# Mutating a nanobody against a putative quinol monooxygenase

The target was a putative quinol monooxygenase from Acholeplasma.

Target sequence: MNKFSLFGKFTVQEGKRDSMVEILLEAASSMKNLLECEIYLVNTSKDEPNTVYVYEVWSNENAHQESLTLE

Starting nanobody, numbered sequentially along the chain: QVQLQESGGGLVQAGGSLRLSCAASGTILSKIAVGWYRQAPGKERELVAGIVSNDVTFYADSVKGRFTISRDNAKNTVYLQMNSLKPEDTAVYYCAVNYRLGASFGTNPAYWGQGTQVTVSS

Predicted starting complex, target first:
Amino acid sequence: MNKFSLFGKFTVQEGKRDSMVEILLEAASSMKNLLECEIYLVNTSKDEPNTVYVYEVWSNENAHQESLTLE
Amino acid sequence: QVQLQESGGGLVQAGGSLRLSCAASGTILSKIAVGWYRQAPGKERELVAGIVSNDVTFYADSVKGRFTISRDNAKNTVYLQMNSLKPEDTAVYYCAVNYRLGASFGTNPAYWGQGTQVTVSS
């Protein structure tokens, strides 16, 4: 059985990484209500002060695609 | 339904400037993630710049310092100011949106405009 995983990188304006993380954590909190969203992680590193990474694992691609239209 | 319409493309000499506009209906751009993407001939679409609901912006490394994304909430419109243009900036430019920011925003957002051509001559 193959999961659908995604990796994203955002390079944000200086001084605004925490504000970007806040938006992404709101998305992560909403996705916890979907059984098909198995992993949604927001990562930062001190070595890259303006970068935020996102890692997601979904049970299938269709579930991920449908989530993109949820308000 | 969400509809996005890009405008402002055209032909420009290297070193020049253009301002692209993305006007929206069926959604409020100040409440969602909005991105500019481009697709050069024979290449995949790539994220160029994005703006989120709390006004944080992000850029591809290749355009940082030259391009600026902004939003006019009264007009429900997002702009891309493109300065110091180079021939490698030649592409069809698209605006696109997601209701939530996530890993796929860089590659496959949910709703797309029709695109506007930008051509930079050397």

All structures and binding outcomes here were predicted by computer, and none was measured.

## 1. A103L

The nanobody's Ala103, in CDR3, rested against target Leu6, Phe7, Val54 and Glu56, and its backbone hydrogen-bonded to Glu56. Replacing it with leucine was expected to reduce affinity, so the starting design remained the running best. Leucine touched only Glu56 and lost the hydrogen bond, suggesting too little room against these strands.

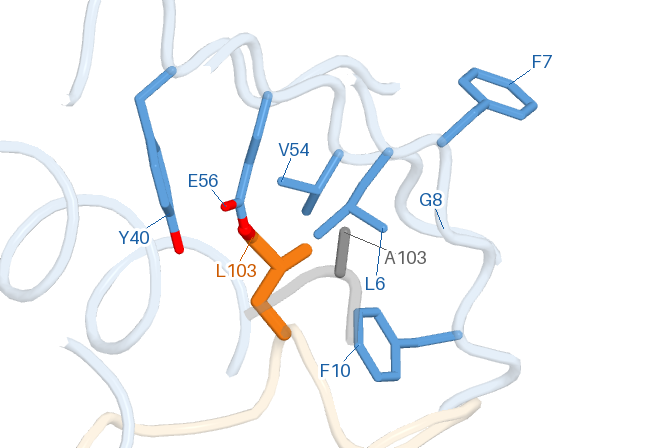
A103L near target Leu6, Phe7, Val54 and Glu56, with the old side chain gray, the new one orange and target residues blue. Each close-up shows one of several predicted models, with close polar atoms joined by dashes; the description keeps to bonds found in a majority of the models.

## 2. A103K

The next design put lysine in place of the same alanine, beside the target's acidic Glu56. Affinity was expected to fall sharply, and the mutation was dropped. No reliable binding arrangement emerged, so the cause is uncertain, though a long, charged side chain may not fit there.

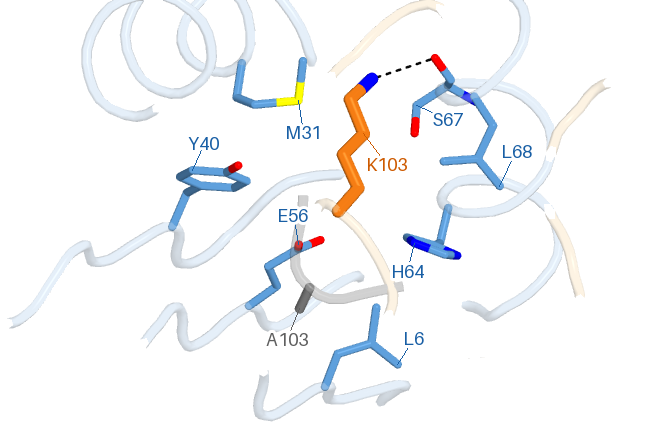
A103K with target Leu6, Tyr40, Glu56 and His64.

## 3. G102S

Gly102 in CDR3 only grazed target Phe10, Leu24, Tyr40 and Glu56. Serine here was expected to enhance affinity, and this design became the running best. Ser102 hydrogen-bonded to target Glu56 and His64. Its small hydroxyl probably supplied these polar groups with a partner without crowding them.

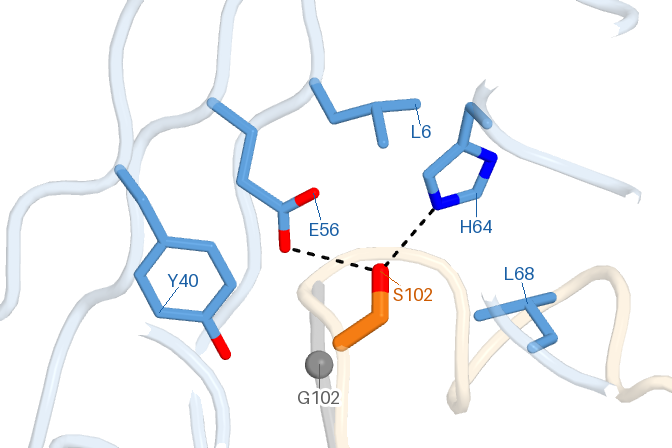
G102S with target Tyr40, Glu56 and His64.

## 4. F58K

In CDR2, Phe58 lay against target Phe10, Val12 and Met20. A change to lysine was expected to reduce affinity and was not kept. Lys58 merely brushed target Lys9, Phe10 and Thr11, while the nanobody's Leu101 lost contact with target Met20 and Ile23. This hydrophobic patch likely suited an aromatic ring better than a charge.

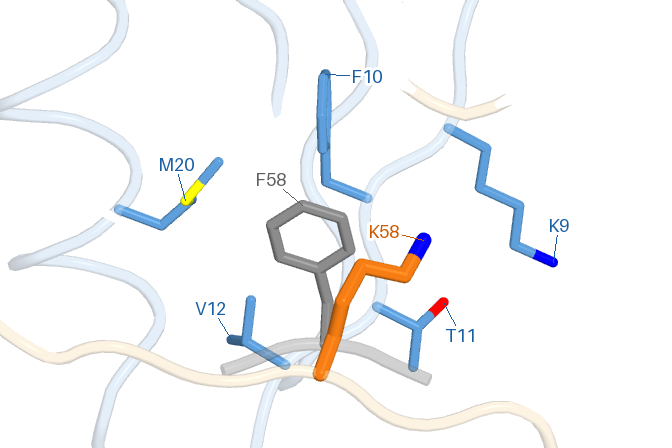
F58K with target Phe10, Val12 and Met20.

## 5. R100M

Arg100 in CDR3 leaned on target Ser30, Met31 and Leu70, hydrogen-bonding to Ser30 and the backbones of Leu70 and Glu71. With methionine, weaker binding was expected, so arginine stayed. Met100 touched target Ala27, Met31, Ser67 and Leu70 but formed no hydrogen bonds. Nonpolar contact apparently could not replace arginine's polar tip.

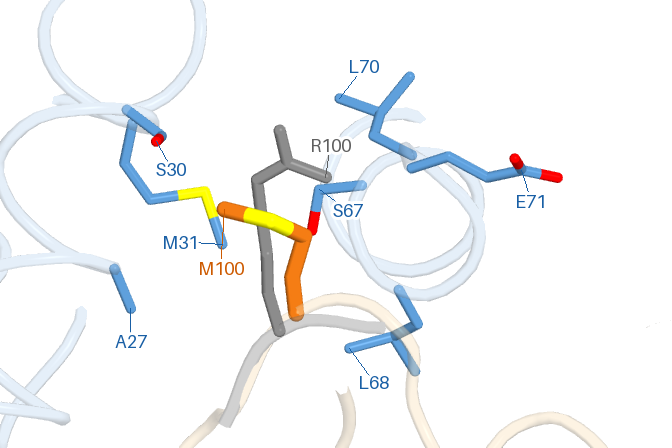
R100M with target Ser30, Met31, Leu70 and Glu71.

## 6. Y99D

Tyr99 in CDR3 ran along target Thr69, Leu70 and Glu71, hydrogen-bonding to Glu71 and, backbone to backbone, to Leu68. Aspartate was expected to reduce affinity, leaving the running best unchanged. Asp99 kept only the backbone bond and the Thr69 contact. It was probably too short, and its negative charge a poor match for Glu71.

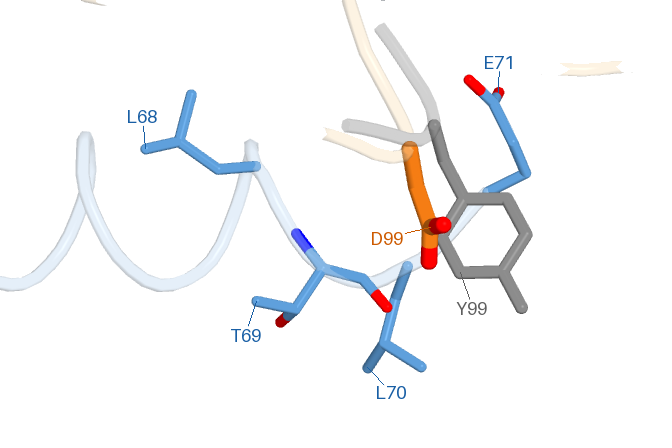
Y99D with target Leu68, Thr69, Leu70 and Glu71.

## 7. Y99R

Arginine was then tried in place of Tyr99, along the same target stretch from Leu68 to Glu71. The mutation was expected to enhance affinity and joined G102S in the running best. Arg99 preserved the backbone bond and the contacts with Thr69, Leu70 and Glu71, adding a salt bridge to Glu71. Length combined with positive charge likely explained the gain.

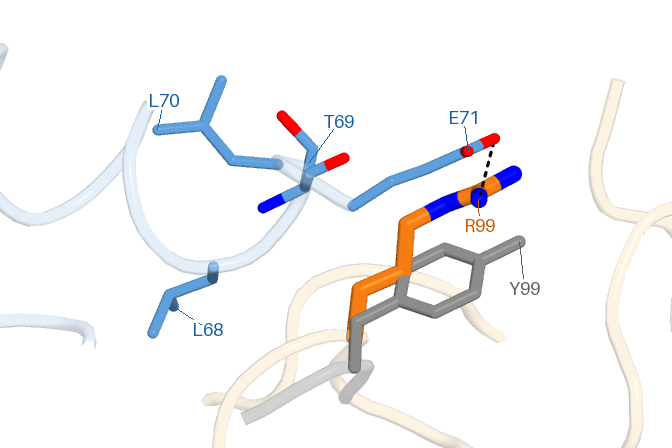
Y99R with target Leu68, Thr69, Leu70 and Glu71.

## 8. N108I

Asn108 in CDR3 had only faint contact with target Gln65 and Leu68. Isoleucine was expected to reduce affinity greatly and was discarded. Ile108 still skimmed Leu68, and the contacts did not explain so large a loss. Asparagine may have helped shape the loop.

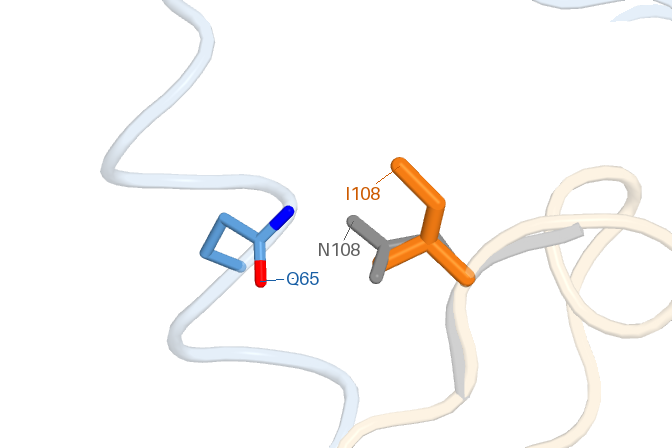
N108I with target Gln65.

## 9. Y111V

Tyr111, at the end of CDR3, sat against target Thr69. Lower affinity was expected with valine, so tyrosine was retained. Val111 had no lasting target contact, and the salt bridge from the nanobody's Arg99 to target Glu71 disappeared. The larger ring may have both reached the target and steadied that pairing.

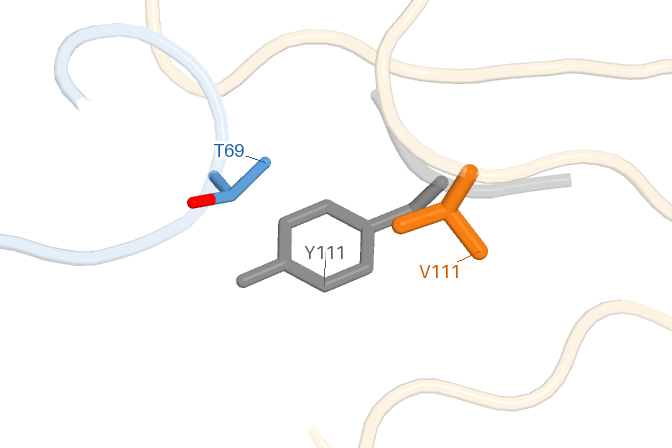
Y111V with target Thr69.

## 10. D55E

Asp55 in CDR2 made only glancing contact with target Gln13. Lengthening it to glutamate was expected to reduce affinity, and the running best stood. Glu55 was just as marginal a neighbor of Gln13, so the contacts offered no explanation.

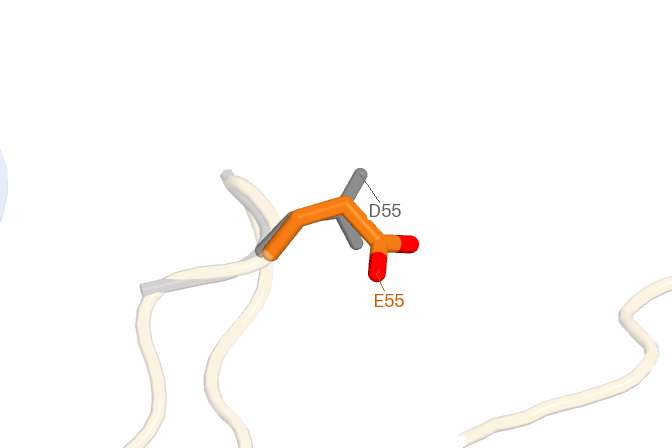
D55E, with no target residue near enough to be drawn.

## 11. A103V

In the running best, Ala103 touched target Leu6, Phe7 and Val54 and kept its backbone bond to Glu56. A steep drop in affinity was expected with valine, which was rejected. Val103 touched Val54 and Glu56 but lost Leu6, Phe7 and the hydrogen bond. Branching so near the backbone probably kept the loop from seating closely.

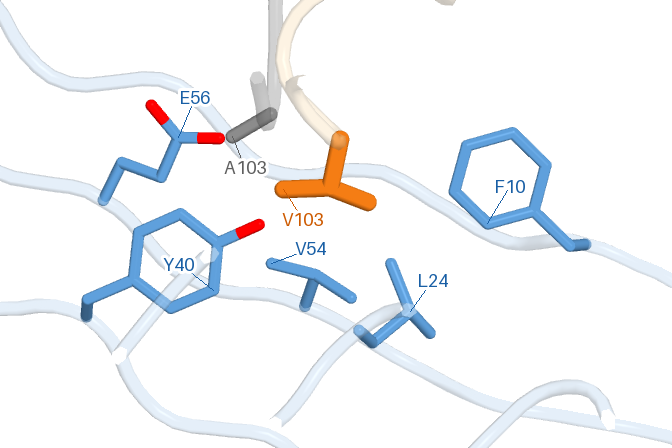
A103V with target Phe10, Val54 and Glu56, the old binder overlaid on the new pose.

## 12. V56F

Val56 in CDR2 nestled among target Val12, Lys16, Ser19 and Met20. Phenylalanine was expected to reduce affinity and was not carried forward. It kept those contacts and reached target Ile23, but the nanobody's Val52 lost target Met20, and its Asn54 lost a hydrogen bond to the Ser19 backbone. The ring's bulk may have displaced its neighbors.

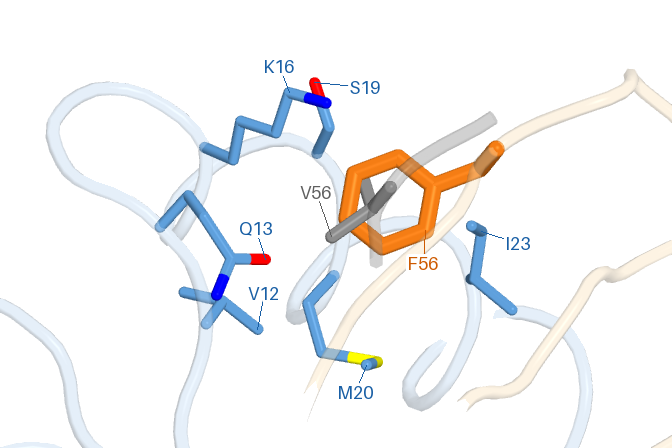
V56F with target Val12, Lys16, Ser19, Met20 and Ile23.

## 13. A103S

Serine next replaced Ala103, whose contacts were still target Leu6, Phe7, Val54 and Glu56. This design was expected to bind less tightly, so alanine stayed. Ser103 kept the backbone bond and added a side-chain hydrogen bond to Glu56, but lost Leu6. The new bond perhaps did not repay the cost of burying a hydroxyl among nonpolar residues.

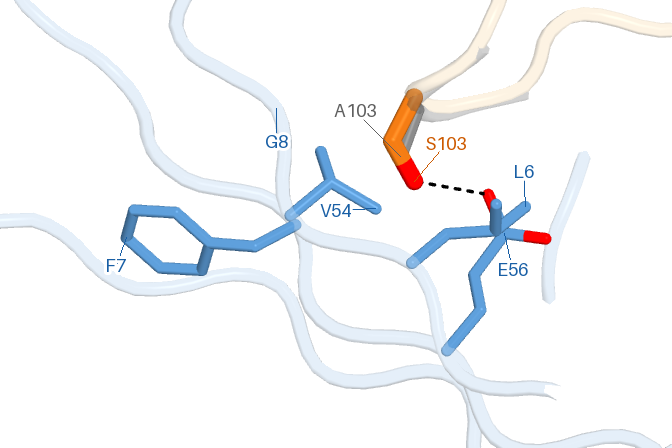
A103S with target Leu6, Phe7, Val54 and Glu56.

## 14. G106L

Gly106 in CDR3 had no consistent contact with the target. Leucine was expected to enhance affinity, giving a new running best that also carried G102S and Y99R. Leu106 lay across target Gly8, Lys9 and Phe10. Covering this strand apparently outweighed the contacts lost by the nanobody's Ala103, with target Leu6 and Phe7, and its Phe105, with Phe10.

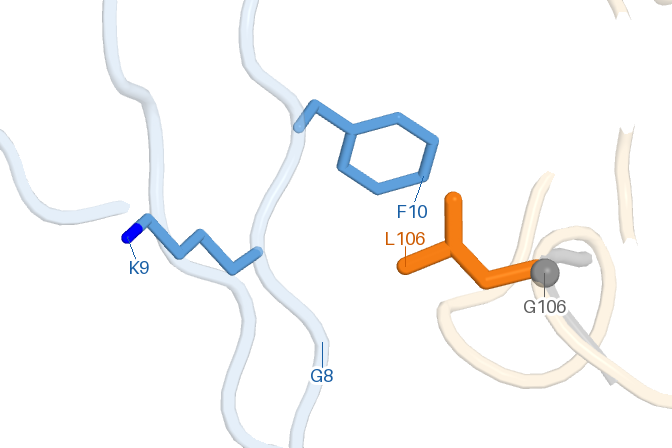
G106L with target Gly8, Lys9 and Phe10.

## 15. R99T

The nanobody's Arg99, stretched along target Thr69, Leu70 and Glu71 and salt-bridged to the last, became threonine. The expected loss of affinity was large, and arginine was kept. Thr99 still touched those residues and held the backbone bond to target Leu68, but the salt bridge was gone, as was the bond from the nanobody's Arg100 to Leu70. Charge pairing again appeared to matter.

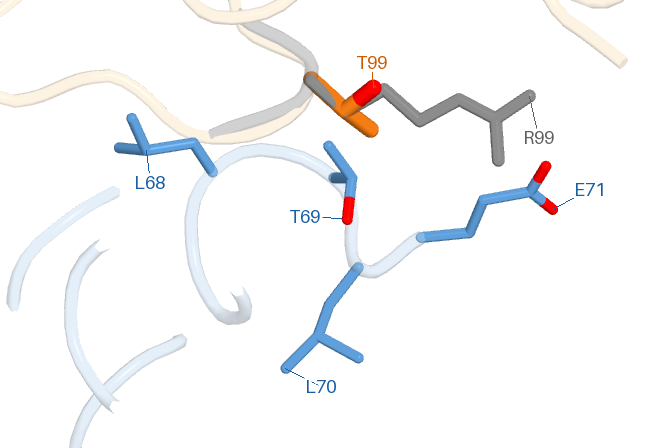
R99T with target Leu68, Thr69, Leu70 and Glu71.

## 16. L106D

Leu106, the nanobody residue covering target Gly8, Lys9 and Phe10, was swapped for aspartate. This was expected to reduce affinity severely, so the running best held. Asp106 scarcely reached Lys9 and formed no salt bridge with it. The site seemed to reward nonpolar coverage rather than opposite charge.

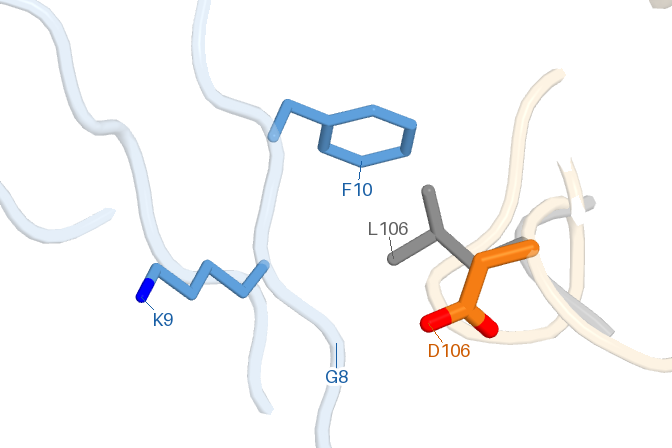
L106D with target Gly8, Lys9 and Phe10.

## 17. S53M

Ser53 in CDR2 lightly brushed target Ile23. Methionine was expected to leave affinity about the same and was not adopted. Met53 settled against Ile23, but the nanobody's Val52 lost target Met20 and Ile23, and its Asn54 lost the bond to target Ser19. Gains and losses plausibly cancelled.

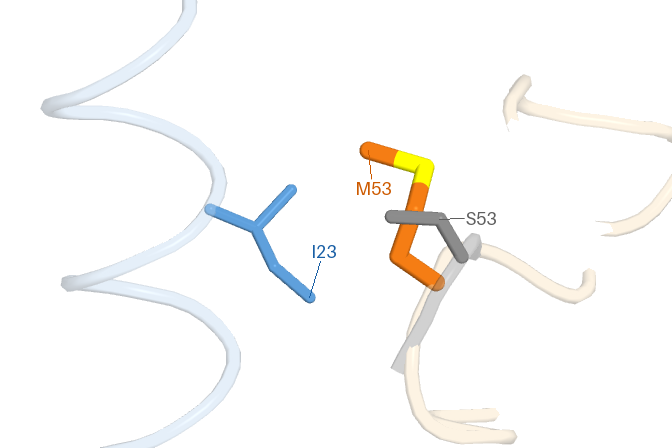
S53M with target Ile23.

## The final design

The best design overall combined Y99R, G102S and G106L, all in CDR3. It was expected to bind far more tightly than the starting nanobody, and its interface was predicted with confidence.

Final sequence: QVQLQESGGGLVQAGGSLRLSCAASGTILSKIAVGWYRQAPGKERELVAGIVSNDVTFYADSVKGRFTISRDNAKNTVYLQMNSLKPEDTAVYYCAVNRRLSASFLTNPAYWGQGTQVTVSS

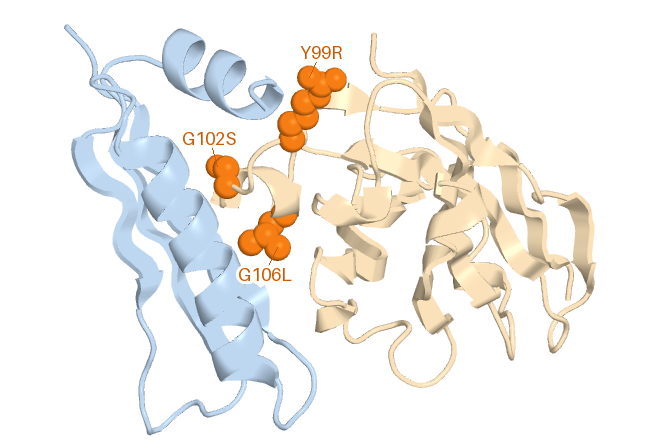
The final complex, with the target pale blue, the nanobody pale orange and side chains that differ from the start as orange spheres.

## What this target wants from a binder

The predictions favored long, positive side chains near the end of the target sequence. In the nanobody, Arg99 paired with target Glu71, Arg100 hydrogen-bonded to the backbones of Ser30, Leu70 and Glu71, and Tyr111 rested on Thr69.

Near target Glu56, they favored small nanobody residues: serine at 102 to bond with Glu56 and His64, and alanine at 103, which outperformed every replacement tried. The nanobody's Leu101, never mutated, touched target Leu24 and bonded through its backbone to Tyr40.

Around target Phe10, Val12 and Met20, they favored hydrophobic coverage, with leucine at nanobody position 106, phenylalanine at 58 and a compact valine at 56.

The predictions argued against charges at nanobody positions 58, 103 and 106, short side chains at 99 and 111, methionine at 100, and extra bulk at 56 or 103. Even Asp55 and Asn108, which hardly met the target, fared better than the replacements tried.